Side-chain replacements in a minibinder against an HK97 gp10 family protein

The target is a phage protein of the HK97 gp10 family, from Desulfovibrionaceae.

Target sequence: MTMLQETDAYLRYEKSLLKKYPQAKRDIKRAKKKILRRPSRGVVYRGLNKIALRKIRVSIRILRISPRKGLRLFYLYSEKKNKAVPIFIFKKGRPQTEGQVMKLFSRAVTEVVAELKNRH

Starting binder sequence: NSAEELERAADRVEAAGASPEEIRLLRALAAAMESGQWVIDDDDAEPTPEGQEVIDRLSQIIFELADQN

Predicted starting complex, target first:
Amino acid sequence: MTMLQETDAYLRYEKSLLKKYPQAKRDIKRAKKKILRRPSRGVVYRGLNKIALRKIRVSIRILRISPRKGLRLFYLYSEKKNKAVPIFIFKKGRPQTEGQVMKLFSRAVTEVVAELKNRH
Amino acid sequence: NSAEELERAADRVEAAGASPEEIRLLRALAAAMESGQWVIDDDDAEPTPEGQEVIDRLSQIIFELADQN
């Protein structure tokens, strides 16, 4: 059974998102169940190996927002450890540029590392 | 800008006891994202070998740390 390990750093992004889109709560929960059930089915970047950054697209059903325009949940998956670590979640189009998305992603990775180091 | 934000984040990981290699990798991630080596929300983008290695190494670090919890 795959383990989903959520850091407080990731959950802060999710909480901030849910302040603006409270209607997405069930959709995010459903997305996490999909990750737990089949973590390797997330979108894989071309050229990446088996330890891969993955992305899952999430609809916001109540608002009739398709997965294409909805949320993006990024997670790391290790097949060897059978574990998924969520990193970052955002609503398509809310960071207005790809550069803003990249800044947030890089910061999210750093925050996860900092939190995990602090627990030791 | 993104480099300054990541410098502050790197200072936080250093205060949390991150090794020089971990800090170097986090800074390399920031540089890879700023240089446009790929766009993470573009399914057709392909990372450069350098970007791939940074992500792989950081992922390994994250999973090792996660196992210690």

All structures here, and all verdicts on whether binding rises, falls or holds steady, come from computation rather than measurement.

Round 1. Binder A16, in helix 1, touches target A114, while binder L26, in helix 2, lies against target V109, T110 and V113. What do A16M and L26V do together?

Result: The pair is predicted to impair binding, so the starting design remains the running best. M16 meets target N118, and V26 keeps only target T110. The shorter valine may leave a hydrophobic patch uncovered, though its effect cannot be separated from the methionine's.

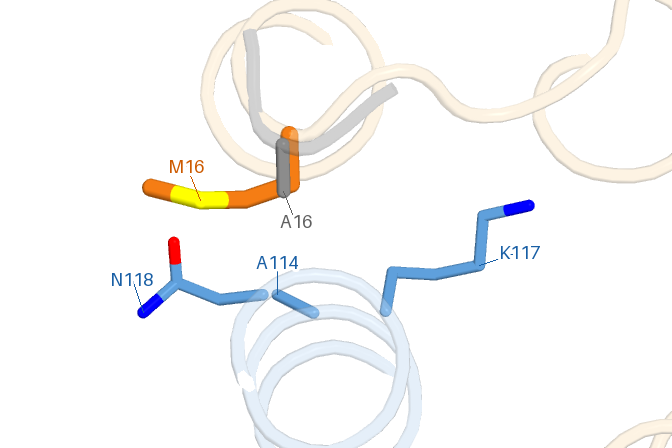
A16M near target A114, K117 and N118, with the old side chain in gray, the new one in orange and target residues in blue. These views use one predicted model apiece and draw its polar contacts as dashes; a bond that most other predictions lack is treated as absent in the text.

Round 2. V39, in the binder's loop between helices 2 and 3, rests against target E98. How does V39N fare?

Result: Predicted binding is stronger, and V39N enters the running best. The asparagine hydrogen bonds to target E98 and touches M102, while neighboring binder W38 picks up target F74 and F105. An amide probably suits the glutamate better than valine, whose side chain cannot donate a hydrogen bond.

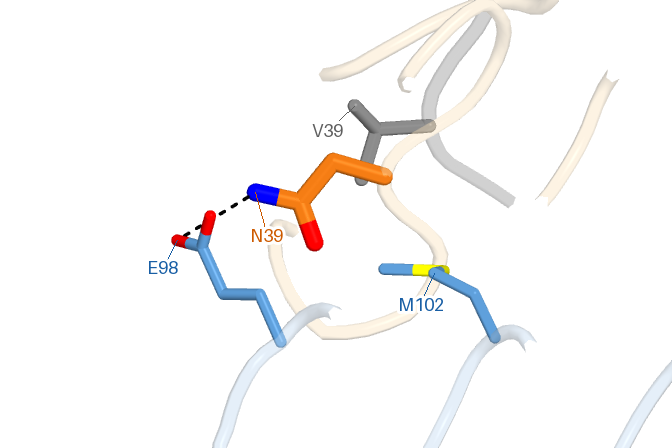
V39N beside target E98 and M102.

Round 3. Binder A16 now touches target K117 and N118. Binder D56, in helix 3, forms a salt bridge with target R46, hydrogen bonds to the G47 backbone and touches L48. What follows from A16K with D56E?

Result: This is a predicted loss, and neither replacement is kept. K16 contacts target A114 and N118, while E56 trades the aspartate's partners for target K50 and I51. Since the charge at 56 is unchanged, aspartate's shorter reach may be what fits this target loop, although the lysine could also contribute.

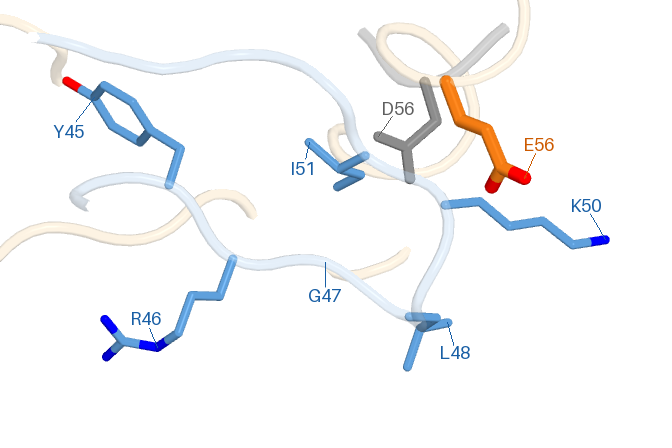
D56E with target R46, G47, L48, K50 and I51.

Round 4. A18, in the binder's first loop, touches target K117, and S59, in its helix 3, touches target L76. What is the effect of A18E and S59W?

Result: Predicted binding is weaker, and the running best stands. E18 still touches target K117, and W59 spreads over target I51, L53, L76 and F105. Meanwhile binder W38 loses target F74 and F105, so the two tryptophans may compete for room. The glutamate's share is unknown.

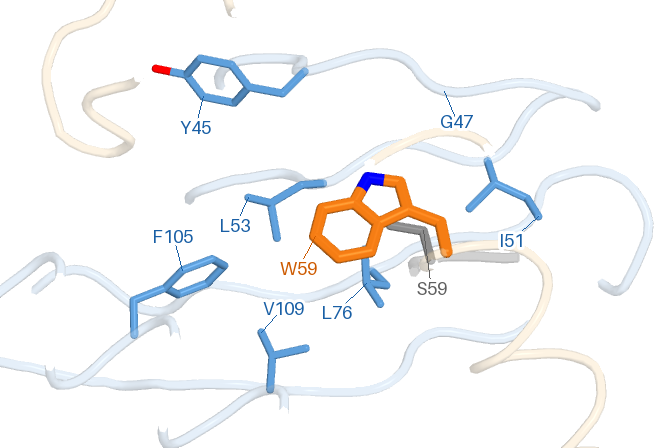
S59W among target I51, L53, L76 and F105.

Round 5. Binder Q60, in helix 3, lies against target L48 and N49. Does Q60L make a difference?

Result: Predicted binding is about the same, so Q60 stays. Leucine keeps both contacts and adds target I51, which suggests that extra hydrophobic surface is worth little here.

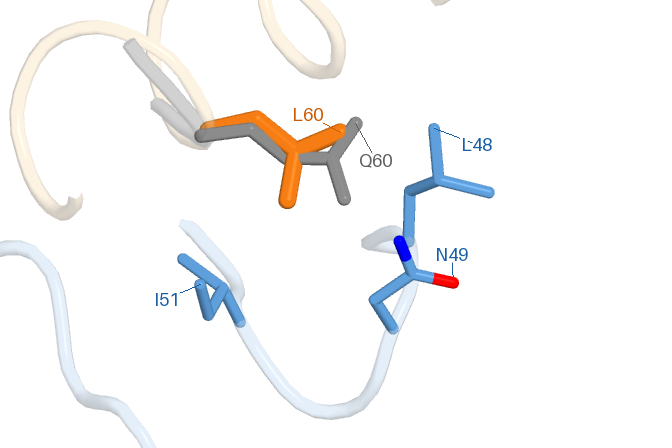
Q60L next to target L48, N49 and I51.

Round 6. Binder Q68, at the end of helix 3, touches target H120 and hydrogen bonds to it. What happens with Q68T?

Result: The replacement is predicted to be neutral and is not carried forward. Threonine makes no lasting contact with the target, so the glutamine's hydrogen bond probably contributes little.

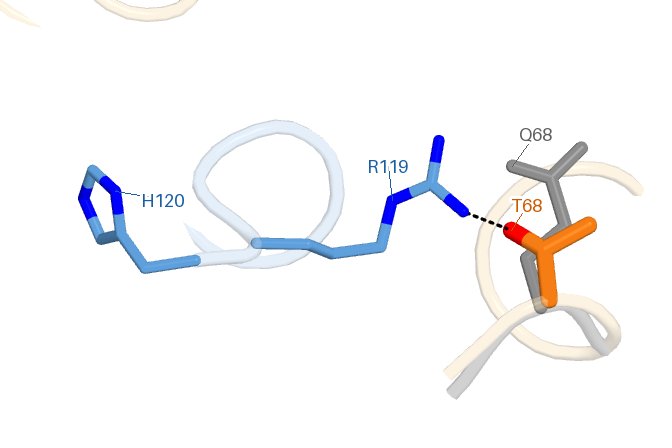
Q68T near target R119 and H120.

Round 7. Binder V13, in helix 1, touches target T110 and A114. Binder F63, in helix 3, covers target strand residues I51, L76, Y77, S78, K83 and V85. How do V13A and F63M compare?

Result: Together they are predicted to improve binding, and both join the running best. A13 retains only target A114, while M63 keeps all the ring's partners and adds target K81. Binder I62 also reaches target I87, and binder A66 gains a backbone hydrogen bond to target Q5. Smaller or more flexible side chains may let the helices settle better, but neither replacement can be credited alone.

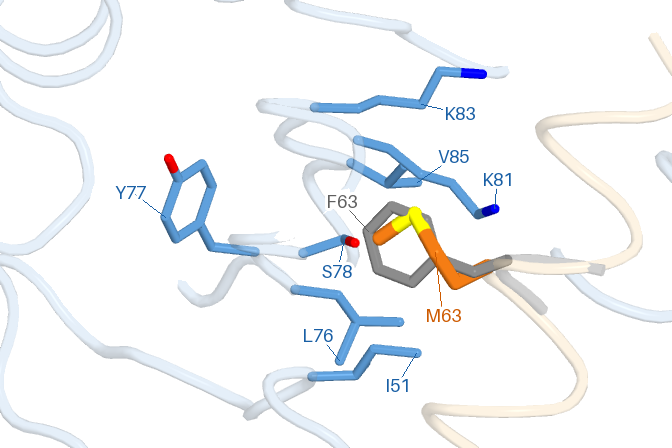
F63M against target I51, L76, Y77, S78, K81, K83 and V85.

Round 8. In binder helix 2, L26 contacts target V109, T110 and V113, and L29 contacts target F105 and V109. What comes of L26F with L29F?

Result: Predicted binding is far weaker, and both leucines stay. F26 loses target V109, F29 adds target S106, and binder L6 and I62 lose target R107 and V112, respectively. Two rigid rings may be too bulky against the target helix, though these modest contact changes do not explain so large a drop.

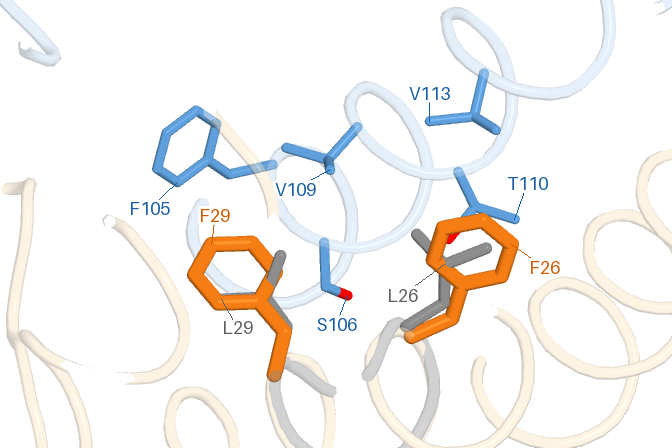
L26F and L29F along target F105, S106, V109, T110 and V113.

Round 9. Binder A30, in helix 2, only grazes target S106, and binder loop residue P47 rests on target Y45. Where do A30G and P47K lead?

Result: They bring a predicted loss and are dropped. Both positions keep their partners, but binder W38 loses target L53, F74 and F105. Glycine tends to destabilize helices and removing proline loosens a loop, so added flexibility is a plausible cause.

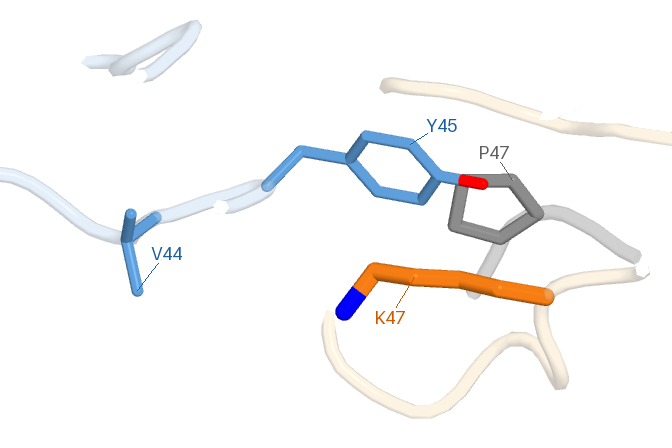
P47K beside target V44 and Y45.

Round 10. Binder E5, in helix 1, forms a salt bridge with target R107. Binder A66, in helix 3, makes backbone hydrogen bonds with target Q5 and K83. What do E5S and A66R do?

Result: The predicted loss is large, and the running best is unchanged. The binder shifts on the target, S5 has no stable partner, and R66 merely brushes target H120. Other helix 1 contacts with target R107, T110 and E111 disappear too. Losing the salt bridge, crowding a tight spot with arginine, or both could be responsible.

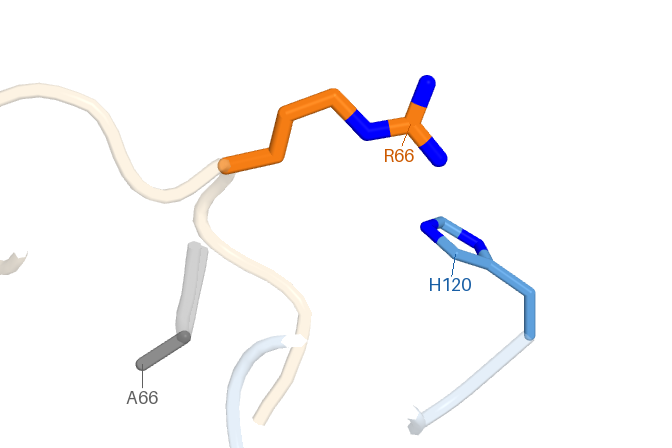
A66R near target H120, with the old binder laid onto the new pose.

Round 11. Binder A30 is just within reach of target S106, while binder N39 hydrogen bonds to target E98 and touches M102. How does the design respond to A30S and N39I?

Result: The pair is predicted to impair binding and is set aside. S30 still only skims target S106, and I39 touches target E98 without the hydrogen bond or the M102 contact. This fits the earlier preference for asparagine over valine, although the serine may also matter.

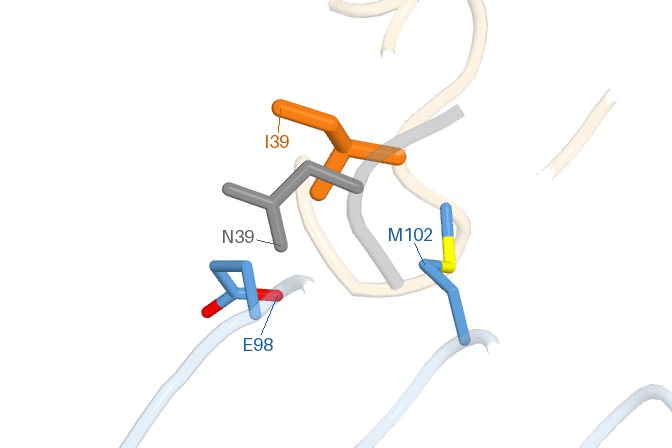
N39I with target E98 and M102.

Round 12. Binder A10, in helix 1, makes faint contact with target T110. Binder loop residue W38 lies against target Y45, L53, F74 and F105. What happens with A10L and W38I?

Result: There is a predicted gain, and the running best takes both. L10 sits against target T110, while I38 gives up the tryptophan's contacts and only grazes target M102. Nearby, binder D41 gains target F90. Better helix packing or a resettled loop might explain the gain, but the replacements are not tested separately.

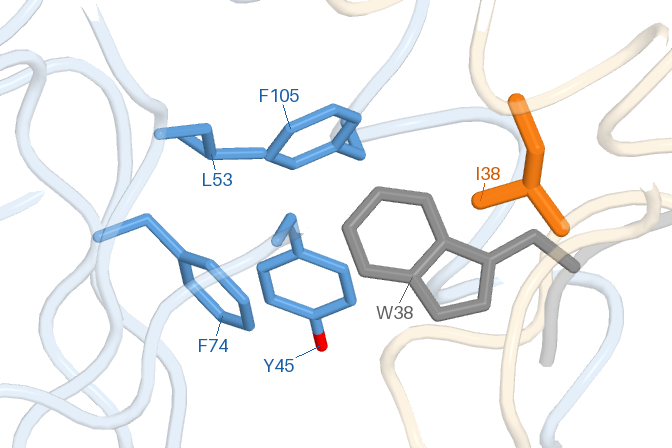
W38I with target Y45, L53, F74 and F105.

Round 13. Binder M63 covers the target patch around I51, L76 and V85, and binder A66 has its backbone hydrogen bonds with target Q5 and K83. What is the effect of M63D with A66N?

Result: Predicted binding is weaker, so M63 and A66 remain. D63 forms a salt bridge with target K81 and a hydrogen bond to S78, but leaves target L76, Y77, K83 and V85. N66 hydrogen bonds to target Q5 but no longer to K83. The new polar bonds probably fail to repay the lost hydrophobic packing.

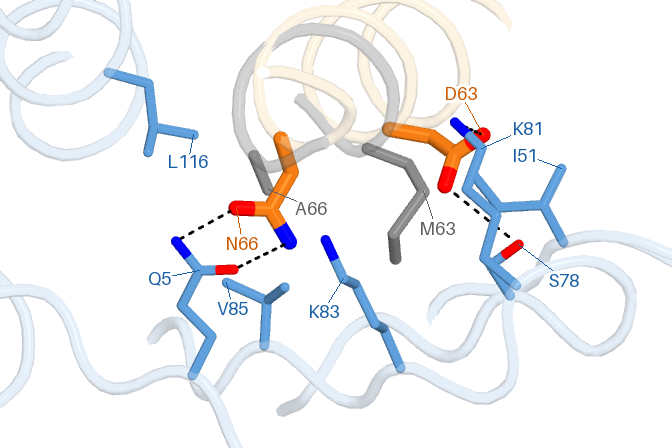
M63D and A66N among target Q5, I51, S78, K81, K83 and V85.

Round 14. Binder E34, in helix 2, has no consistent target partner, and binder Q60 touches target L48. How do E34D and Q60E fare?

Result: Predicted binding is essentially unchanged, and neither is adopted. D34 forms a salt bridge with target K103, and E60 adds a hydrogen bond to target N49. Such bonds may do little more than replace interactions with water.

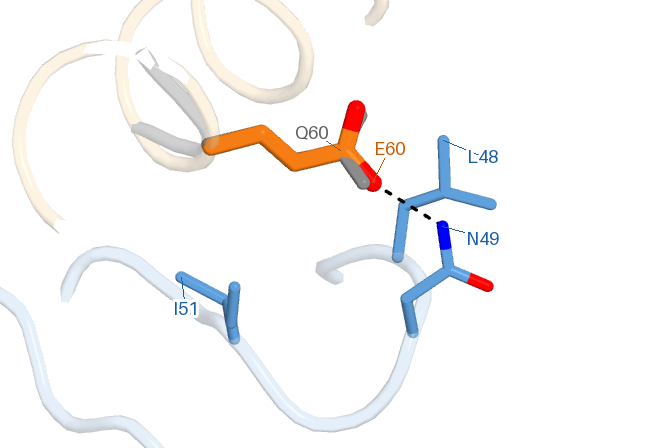
Q60E beside target L48, N49 and I51.

Round 15. Binder M33, in helix 2, leans on target M102 and F105. What does M33V change?

Result: Predicted binding holds about level, and the running best keeps methionine. Valine retains only target M102, while contacts in the binder's loop rearrange. Reaching target F105 from this position appears dispensable.

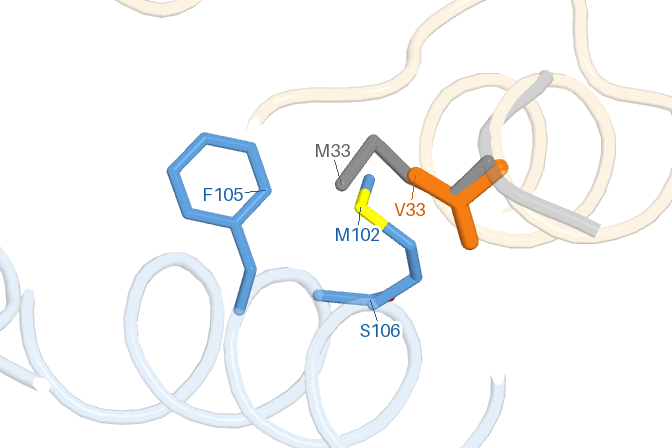
M33V near target M102, F105 and S106.

Round 16. Binder N39 touches target E98 and M102 and hydrogen bonds to the glutamate. What follows from N39Y?

Result: Tyrosine is predicted to impair binding, so N39 stays. Y39 preserves those interactions and adds a backbone hydrogen bond to target Y45. However, binder I40 loses target F88, binder D41 loses its packing against target E98, and binder D43 loses its salt bridge with target R72. A hydrogen bond to E98 is apparently not enough, and the large ring may displace the rest of the loop.

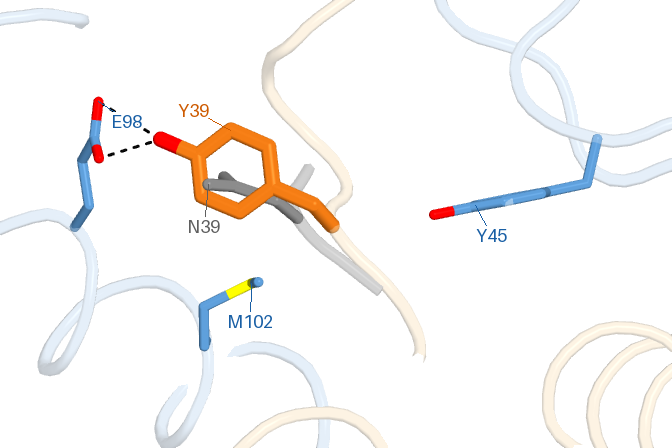
N39Y with target Y45, E98 and M102.

The best design overall carries A10L, V13A, W38I, V39N and F63M. Its interface is modelled with confidence, and its predicted binding is far stronger than that of the starting design.

Final binder sequence: NSAEELERALDRAEAAGASPEEIRLLRALAAAMESGQINIDDDDAEPTPEGQEVIDRLSQIIMELADQN

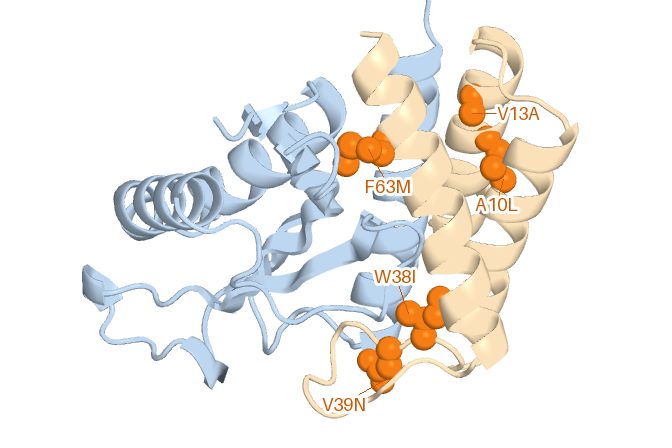
The final complex, with the target in pale blue, the binder in pale orange and the side chains that differ from the start as orange spheres.

What does this target want from a binder? Along the target helix from V109 to A114, the predictions favor aliphatic side chains: leucine at binder positions 10, 26 and 29, and alanine at 13 and 16. Beside them, binder E5, R12 and E22 pair with target R107, E111 and K117, respectively.

In the binder's long loop, the best-isolated preference is for a compact hydrogen bond donor, asparagine, at 39, facing target E98. Binder I40 sits among target aromatic rings, and binder D41 and D43 meet basic residues, though none of these three is varied. Position 38 need not be aromatic. In binder helix 3, the favored design has aspartate at 56 for target R46, hydrophobic I62 and M63 over the target's strands, and small residues at 59 and 66. Binder positions 33, 34, 60 and 68 tolerate the replacements tried.

The predictions disfavor valine or tyrosine at binder position 39. On the less certain evidence of paired replacements, they also argue against rings at 26 and 29, valine at 26, glutamate at 56, bulk at 59 or 66, aspartate at 63, and a looser backbone at 30 and 47.